# Mutating a minibinder against a Halorussus Lrp/AsnC protein

Target sequence: MVRAYTAIITGAGASEGVTAALRDVPGVTEAHVVAGDFDVIAEIEAETVRDLQKVVTGGIHALEDVGTTRTYIQMD

Starting binder sequence: SSPKDELLAELQRNIRMLQSLLADSKAGLVSGKFDPKEARKVLADLEDLHDRVAAAGAKNASDKAFKAFDAEADKLVGAAFILWVKAQ

This is the structural model for those sequences.
Amino acid sequence: MVRAYTAIITGAGASEGVTAALRDVPGVTEAHVVAGDFDVIAEIEAETVRDLQKVVTGGIHALEDVGTTRTYIQMD
Amino acid sequence: SSPKDELLAELQRNIRMLQSLLADSKAGLVSGKFDPKEARKVLADLEDLHDRVAAAGAKNASDKAFKAFDAEADKLVGAAFILWVKAQ
């Protein structure tokens, strides 16, 4: 079991829409609009690093209005 | 040689080329000379290779060579993903 967090910059005014869409991506367990340098943060759980990669590049990056992302893989 | 043997030889060459490219990218990341866009491209190339191996494997399901190539391609995609995450 692998857990990770992806911070997302969205298009203007798109953070609520992106957050809602994220909740429907398989492997995304939480998604929240946040204040700071990024607009949305997603929590991801996957069985393997390969499955995590599919969620990030296949799921999250495929959504409309997703700009810059940064992914942090939980190591503990 | 058969068309199947030619495909296997091609896939083997592609795997070795991408293994070498991934090793070079890792060396560049360590030295601080690695562009995150290059890391993303390596990941995309390996994703494409994995798709090609999976398609060939579906047509040759019992063939040990395709199973071995599928396993290696999957491993390389995972390694490239970690490289990209580190490059940010």
């Amino acid at each position: 079991m692998v857990r990770a967090y992806t911070a997302i910059i969205t298009g203007a005014g798109a953070s609520e829409g992106v957050t809602a869409a994220l909740r429907d991506v398989p492997g995304v367990t939480e998604a929240h609009v946040v204040a700071g340098d990024f607009d949305v943060i997603a929590e991801i759980e996957a069985e393997t690093v390969r499955d995590l990669q599919k969620v990030v590049t296949g799921g999250i990056h495929a959504l409309e209005d997703v700009g810059t992302t940064r992914t942090y893989i939980q190591m503990d | 040689s058969s068309p199947k043997d030619e495909l296997l030889a091609e896939l083997q060459r592609n795997i070795r080329m991408l293994q070498s490219l991934l090793a070079d990218s890792k060396a560049g990341l360590v030295s601080g000379k690695f562009d995150p866009k290059e890391a993303r491209k390596v990941l995309a190339d390996l994703e494409d290779l994995h798709d090609r191996v999976a398609a060939a494997g579906a047509k040759n399901a019992s063939d040990k060579a395709f199973k071995a190539f599928d396993a290696e391609a999957d491993k390389l995609v995972g390694a490239a993903f970690i490289l990209w995450v580190k490059a940010q």

The target is an Lrp/AsnC ligand binding domain-containing protein from Halorussus, possibly one domain of it. Its site combines helical residues (Val49, Arg50, Leu52, Gln53, Lys54, Val56, His61) with strand residues (Thr69, Arg70, Thr71, Ile73).

The 88-residue binder initially meets it through Asp74, Val77, Phe81, Ile82, Trp84 and Val85 on helix 3, with hydrogen bonds from Glu47 and His50 on helix 2. Each design mutates the template, meaning the best binder so far. All structures and outcomes are computed predictions, untested by experiment.

## Design 1: Ile82Val and Gln88Met

Ile82Val with Gln88Met appears detrimental to predicted binding. In the template, Ile82 rests against target Val49, while loop residue Gln88 grazes target Arg70. Valine shortens a hydrophobic contact and methionine removes a polar amide, but the mutant's placement is too uncertain to blame either. The template stays.

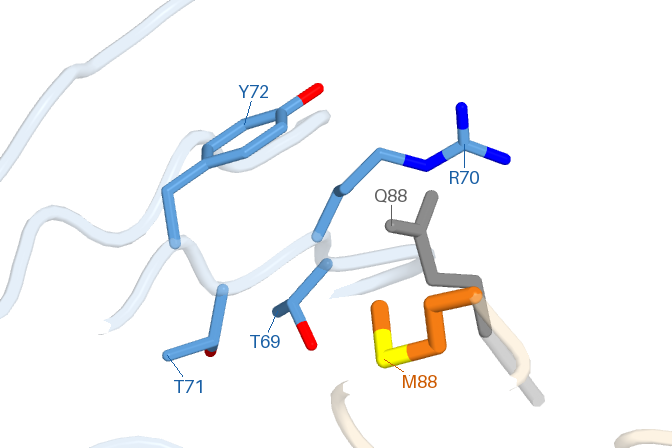
Gln88Met, with the old side chain gray, the new one orange, and target Thr69, Arg70, Thr71 and Tyr72 blue. In every panel, a dashed line is a polar contact in that particular model; the text follows the consensus of the predictions, so the two can differ.

## Design 2: Val77Ile and Trp84Glu

When Val77Ile and Trp84Glu enter the template, predicted binding holds roughly steady. Binder Val77 originally touches target Arg50 and Gln53, and Trp84 covers target Val56 and His61. Trading a large ring for an acid seems tolerated, although the mutant has no reliable modelled position. Neither mutation is kept.

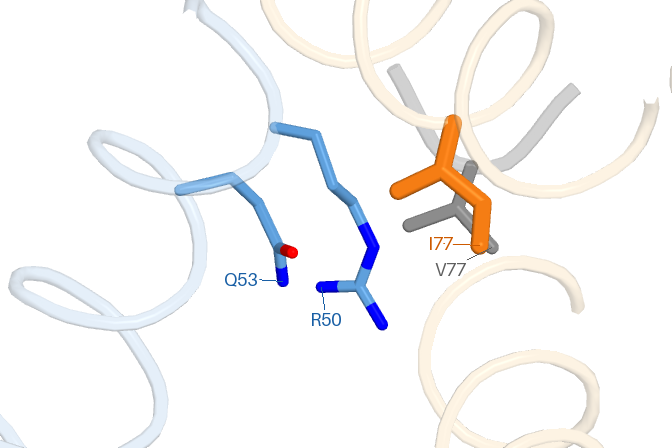
Val77Ile beside target Arg50 and Gln53.

## Design 3: Arg40Ser and Phe81Leu

Arg40Ser with Phe81Leu is expected to weaken the complex. Binder Arg40, on helix 2, only brushes target Thr57 and His61, whereas Phe81 nestles among target Val49, Leu52, Gln53 and Val56. Leucine may fill this mostly hydrophobic patch less fully, but the new contacts are uncertain. Both mutations are dropped.

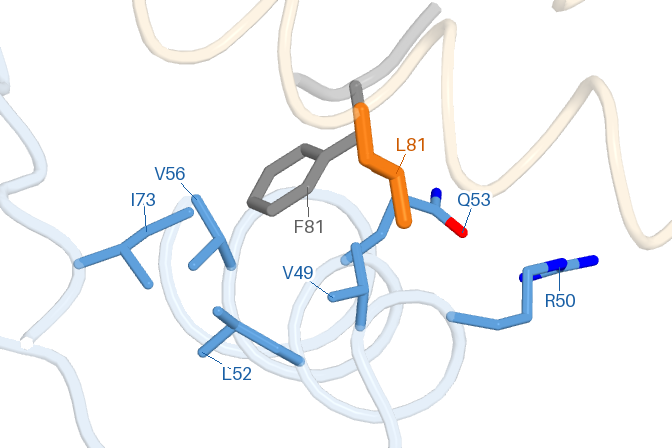
Phe81Leu, overlaid on the template's pose, with target Val49, Arg50, Leu52, Gln53, Val56 and Ile73.

## Design 4: Val77Trp and Val85His

In the presence of Val77Trp and Val85His, modelled binding appears diminished. The template's Val77 lies against target Arg50 and Gln53, and its Val85 against target Ile73. Bulky rings may fit poorly in these spaces, though no dependable structure confirms it. The template is unchanged.

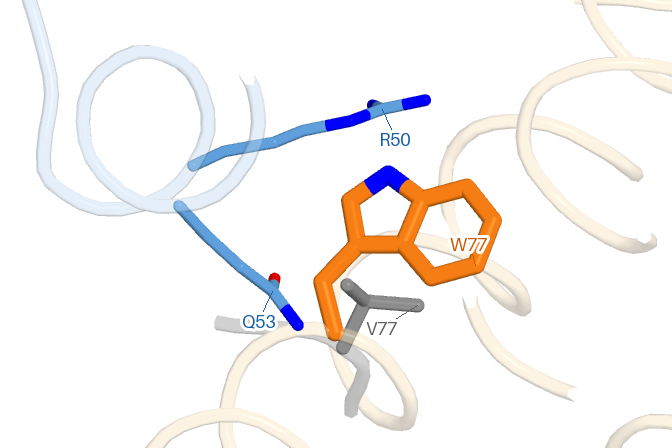
Val77Trp beside target Arg50 and Gln53.

## Design 5: Leu43Val and Phe81Arg

Following Leu43Val and Phe81Arg, the binder is predicted to bind more weakly. Its Leu43, on helix 2, only skims target Gln53 and Thr57. Arginine would bring a charge into the nonpolar patch that binder Phe81 occupies, a plausible cost, although the mutant cannot be placed reliably. The pair is discarded.

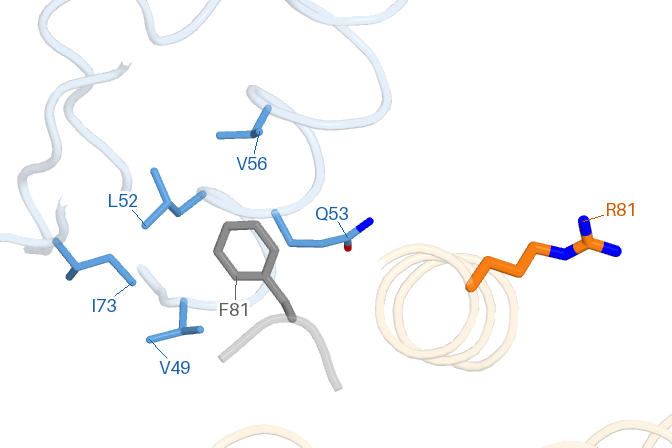
Phe81Arg, overlaid on the template's pose, with target Val49, Leu52, Gln53, Val56 and Ile73.

## Design 6: Leu43Ser and Val85Ser

Leu43Ser with Val85Ser appears harmful to computed binding. Both replace hydrophobic side chains with small polar ones, and serine at binder position 85 would offer target Ile73 less surface. The resulting arrangement is uncertain, and the starting binder remains the template.

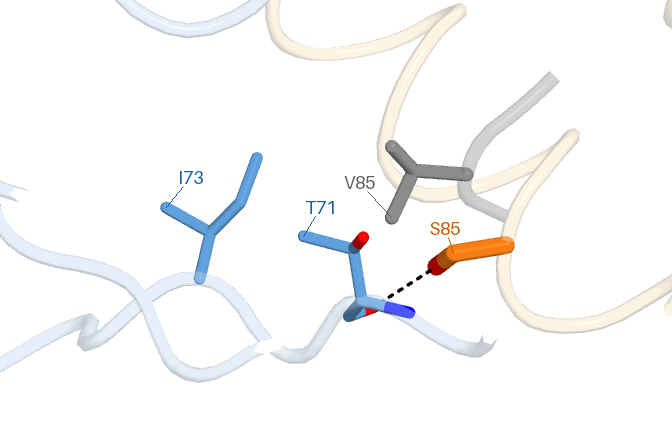
Val85Ser beside target Thr71 and Ile73.

## Design 7: Gln12Lys and Gly78Glu

When Gln12Lys and Gly78Glu are introduced, predicted binding improves. Binder position 12, on helix 1, has no lasting target contact before or after. On helix 3, Gly78 scarcely reaches target Val49 and Arg50, while Glu78 settles against Val49, presumably through its methylene groups. That added surface may help, though the mutations are not separated. Both enter the template.

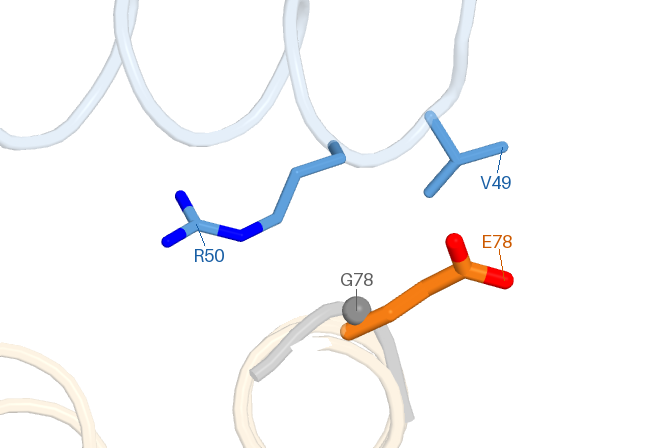
Gly78Glu beside target Val49 and Arg50.

## Design 8: Ala27Lys and Gly32Ser

Ala27Lys with Gly32Ser is expected to strengthen the complex greatly. Neither binder position, 27 on helix 1 or 32 in a loop, holds a target contact before or after, yet the interface shifts.

Binder Glu10 gains a salt bridge to target Arg50, binder Asp70 a backbone hydrogen bond to that arginine, and binder Asn14 a hydrogen bond to target Gln53. Meanwhile, binder Arg40 and Glu47 release target Thr57 and Gln53, respectively. The mutations may indirectly favor engaging helix 1 over helix 2, but the contacts do not reveal how. Both are carried forward.

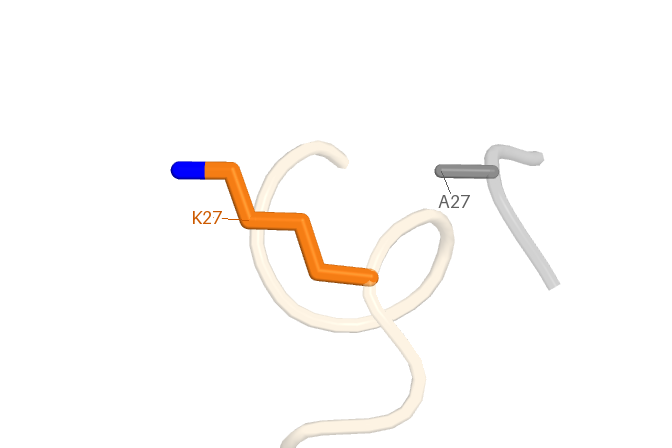
Ala27Lys, with the old binder overlaid on the new pose and no target residue near enough to draw.

## Design 9: Val77Ile and Ile82Arg

With Val77Ile and Ile82Arg present, predicted binding appears reduced. Binder position 77 keeps its contact with target Arg50. Binder Ile82 now only grazes target Ile73, and its replacement brushes target Val49, Ile73 and Met75. These nonpolar neighbors offer arginine no countercharge, which may explain the decline. Neither mutation is retained.

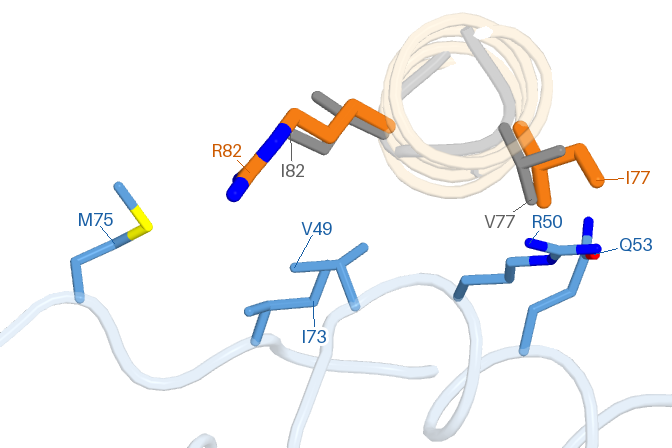
Val77Ile and Ile82Arg with target Val49, Arg50, Gln53, Ile73 and Met75.

## Design 10: Glu10Asp and Asp74Val

Following Glu10Asp and Asp74Val, the binder is expected to bind far more weakly. Both original residues form salt bridges with target Arg50. The shorter Asp10 loses contact, and Val74 touches the arginine without balancing its charge. Binder Asn14 and Asp70 also lose their polar links, while Leu43 and Glu47 engage target Gln53. Disrupting the acidic cluster probably undoes the helix 1 arrangement. The template stays.

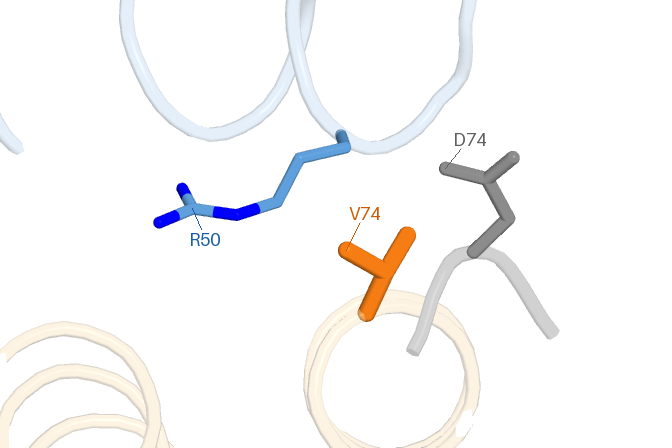
Asp74Val beside target Arg50.

## Design 11: Ser32Lys and Glu78Gly

Ser32Lys with Glu78Gly appears highly detrimental to modelled binding. Glycine removes the binder side chain resting on target Val49, while lysine alters a loop residue with no stable target contact. Either could matter, and the mutant's position is unresolved. The template keeps Ser32 and Glu78.

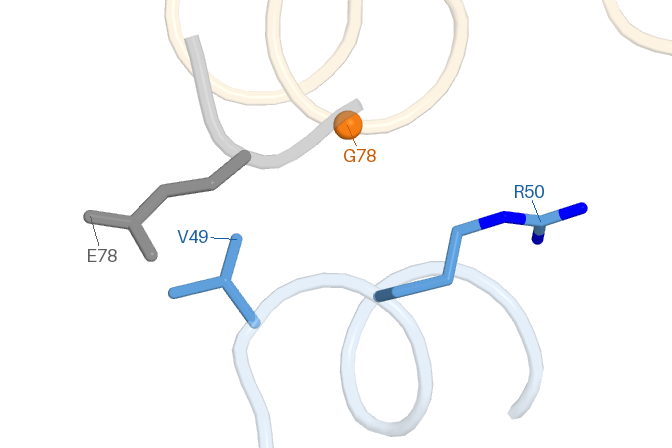
Glu78Gly beside target Val49 and Arg50.

## Design 12: Leu7Gln and Val85Thr

When Leu7Gln and Val85Thr are introduced, predicted binding declines sharply. In the template, Leu7 on helix 1 lightly touches target Arg50, and Val85 sits against target Thr71 and Ile73. Added polarity could disturb the interface or the binder's own packing, but no trustworthy pose distinguishes these possibilities. Both mutations are dropped.

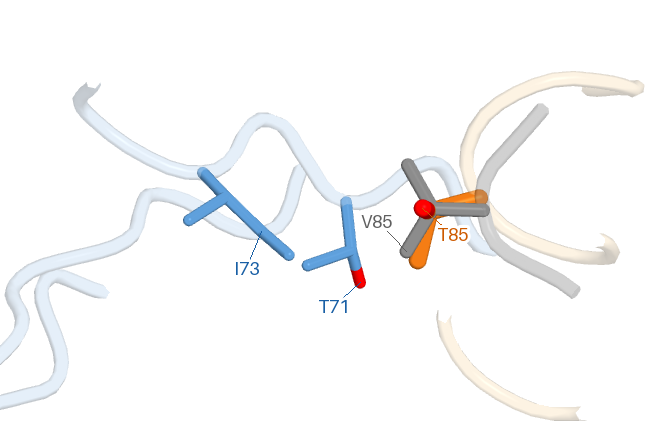
Val85Thr beside target Thr71 and Ile73.

## Design 13: Glu10Tyr and Asp70Glu

Glu10Tyr with Asp70Glu is expected to weaken the complex severely. Binder Glu10 and Asp70, the latter on helix 3, both pair with the charge of target Arg50. Tyrosine removes one acid and glutamate lengthens the other, plausibly upsetting the cluster, although the new geometry is uncertain. The template is unchanged.

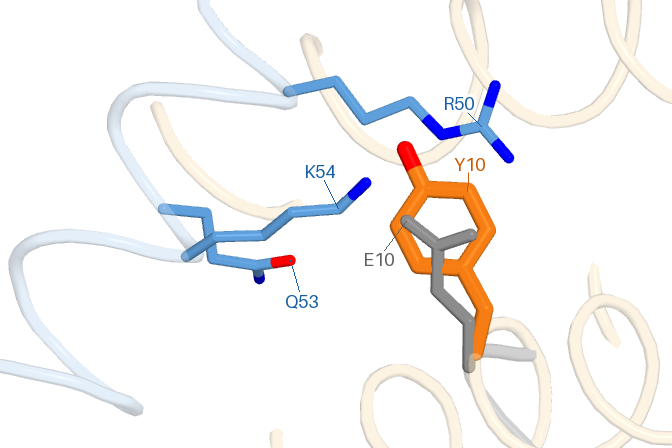
Glu10Tyr, overlaid on the template's pose, with target Arg50, Gln53 and Lys54.

## Design 14: Trp84Asp and Val85Leu

In the presence of Trp84Asp and Val85Leu, computed binding appears essentially unaffected. Binder Asp84 gives up tryptophan's contacts with target Val56 and His61. Binder Leu85 still meets target Thr71 and Ile73, though Phe81 loses touch with the latter. Either the tryptophan is dispensable or leucine compensates for it. The pair is not adopted.

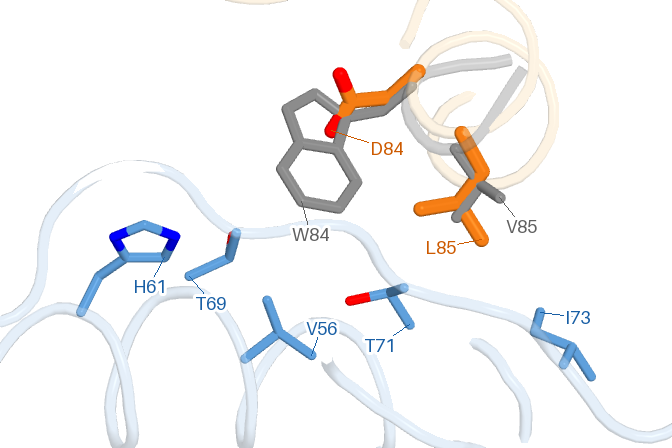
Val85Leu and Trp84Asp with target Val56, His61, Thr69, Thr71 and Ile73.

## Design 15: Asn14His and Gln88Glu

Following Asn14His and Gln88Glu, predicted binding is much weaker. Binder His14 merely brushes target Gln53, losing asparagine's hydrogen bond. Binder Glu88 preserves both the contact with target Arg70 and the hydrogen bond to the target's Thr71 backbone. Binder Phe81 and Trp84 also lose target Val49 and His61, respectively. The missing hydrogen bond is a plausible cause, but is not isolated. Neither mutation is kept.

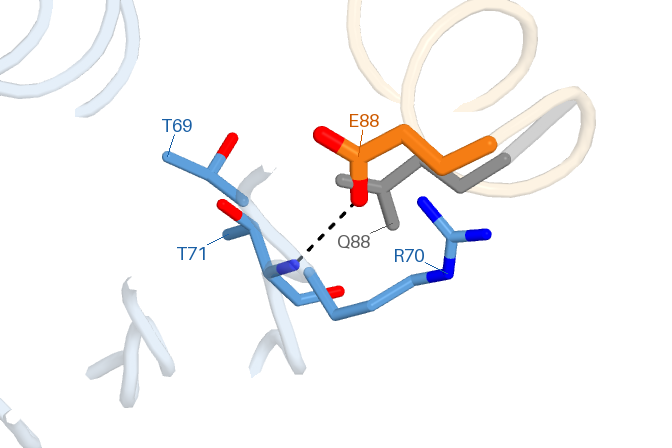
Gln88Glu beside target Thr69, Arg70 and Thr71.

## Design 16: Trp84Met and Val85Ile

Trp84Met with Val85Ile appears very damaging to predicted binding. Binder Met84 leaves target Val56 and His61, and Ile85 keeps target Thr71 but loses Ile73. Since Design 14 tolerates losing the tryptophan contacts, side-chain shape at position 85 may account for the difference. The template stays.

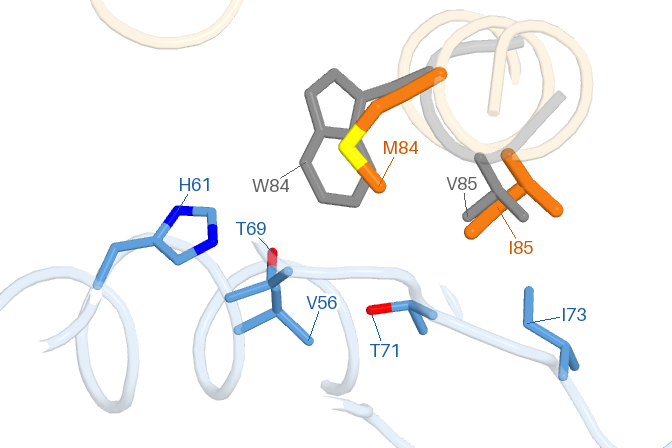
Val85Ile and Trp84Met with target Val56, His61, Thr69, Thr71 and Ile73.

## Design 17: Phe81Thr and Val85Gln

When Phe81Thr and Val85Gln are introduced, modelled binding falls steeply. Binder Thr81 retains target Val49 and Gln53, adding a hydrogen bond to the latter, but misses Leu52, Val56 and Ile73. Binder Gln85 keeps only target Ile73, and Trp84 loses target His61. The new bond apparently cannot repay the lost hydrophobic coverage. The pair is discarded.

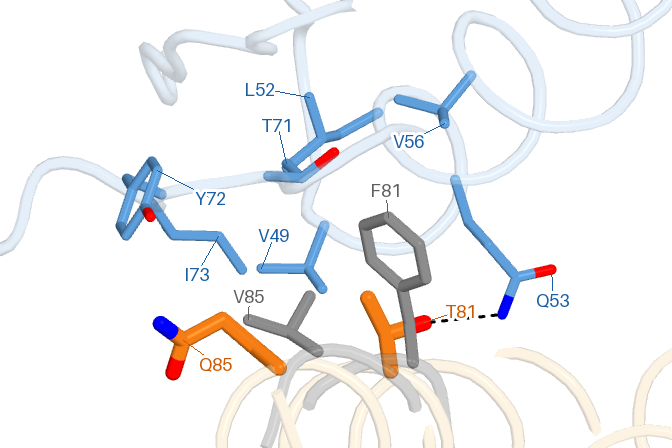
Phe81Thr and Val85Gln with target Val49, Leu52, Gln53, Val56, Thr71, Tyr72 and Ile73.

## Design 18: Asp70Glu and Gln88Tyr

Asp70Glu with Gln88Tyr is expected to weaken the complex. Binder Glu70 maintains the salt bridge and backbone hydrogen bond to target Arg50. Binder Tyr88 still leans on target Arg70, but a backbone hydrogen bond with that residue replaces the one to target Thr71. That exchange, or the longer acid, may fit less well. Neither is retained.

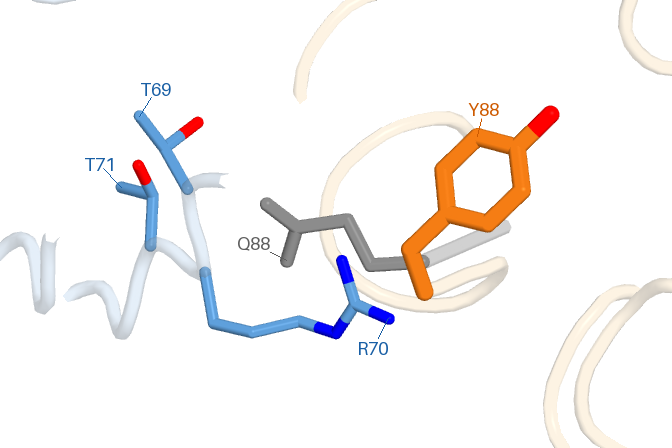
Gln88Tyr beside target Thr69, Arg70 and Thr71.

## Design 19: Pro36Val and Val85Leu

With Pro36Val and Val85Leu present, predicted binding appears greatly diminished. Binder position 36, on helix 2, makes no persistent target contact either way, and Leu85 retains target Thr71 and Ile73, so the contacts do not explain the loss. Leucine is tolerated in Design 14, albeit with another partner, suggesting that the proline may help shape the binder. The template stays.

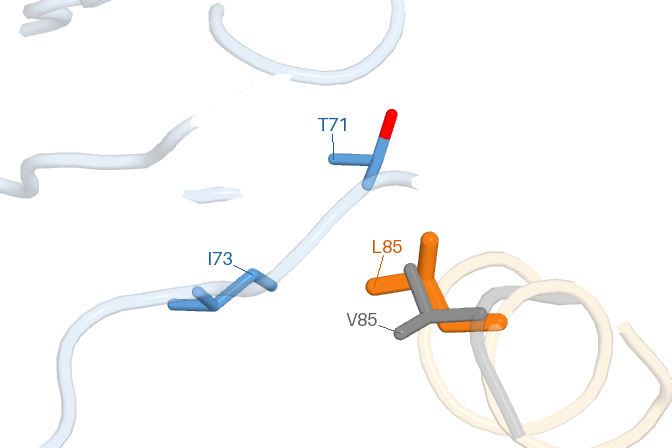
Val85Leu beside target Thr71 and Ile73.

## What this target wants from a binder

The best binder is Design 8, which carries Gln12Lys, Ala27Lys, Gly32Ser and Gly78Glu and is predicted to bind far better than the start, with a confidently modelled interface.

Final sequence: SSPKDELLAELKRNIRMLQSLLADSKKGLVSSKFDPKEARKVLADLEDLHDRVAAAGAKNASDKAFKAFDAEADKLVEAAFILWVKAQ

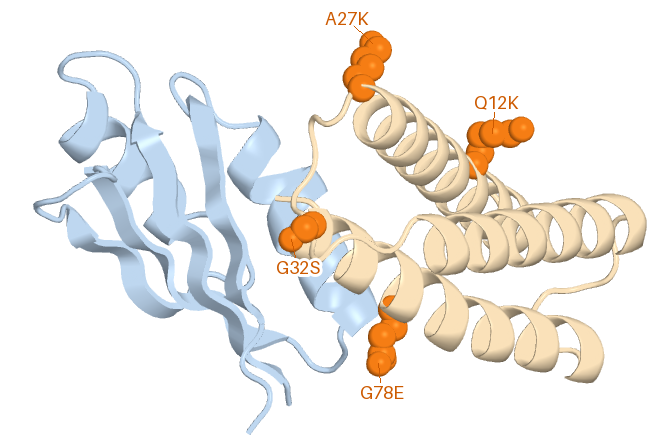
The final complex, with the target pale blue, the binder pale orange and the mutated side chains as orange spheres.

The predictions favor surrounding target Arg50 with acids, here binder Glu10, Asp70 and Asp74, with a compact Val77 alongside. They also favor an aromatic Phe81 over the target's hydrophobic patch, Glu78 against target Val49, and Val85 against target Thr71 and Ile73. The binder amides Asn14 and Gln88 supply hydrogen bonds to target Gln53 and the Thr71 backbone. Binder Trp84 seems replaceable in some combinations.

Because mutations come in pairs, individual lessons remain inferences. The predictions argue against removing or shortening the acids around target Arg50, shrinking or charging binder position 81, and making position 85 polar. They also favor keeping binder Lys27, Ser32 and Pro36, which may support the interface without being part of it.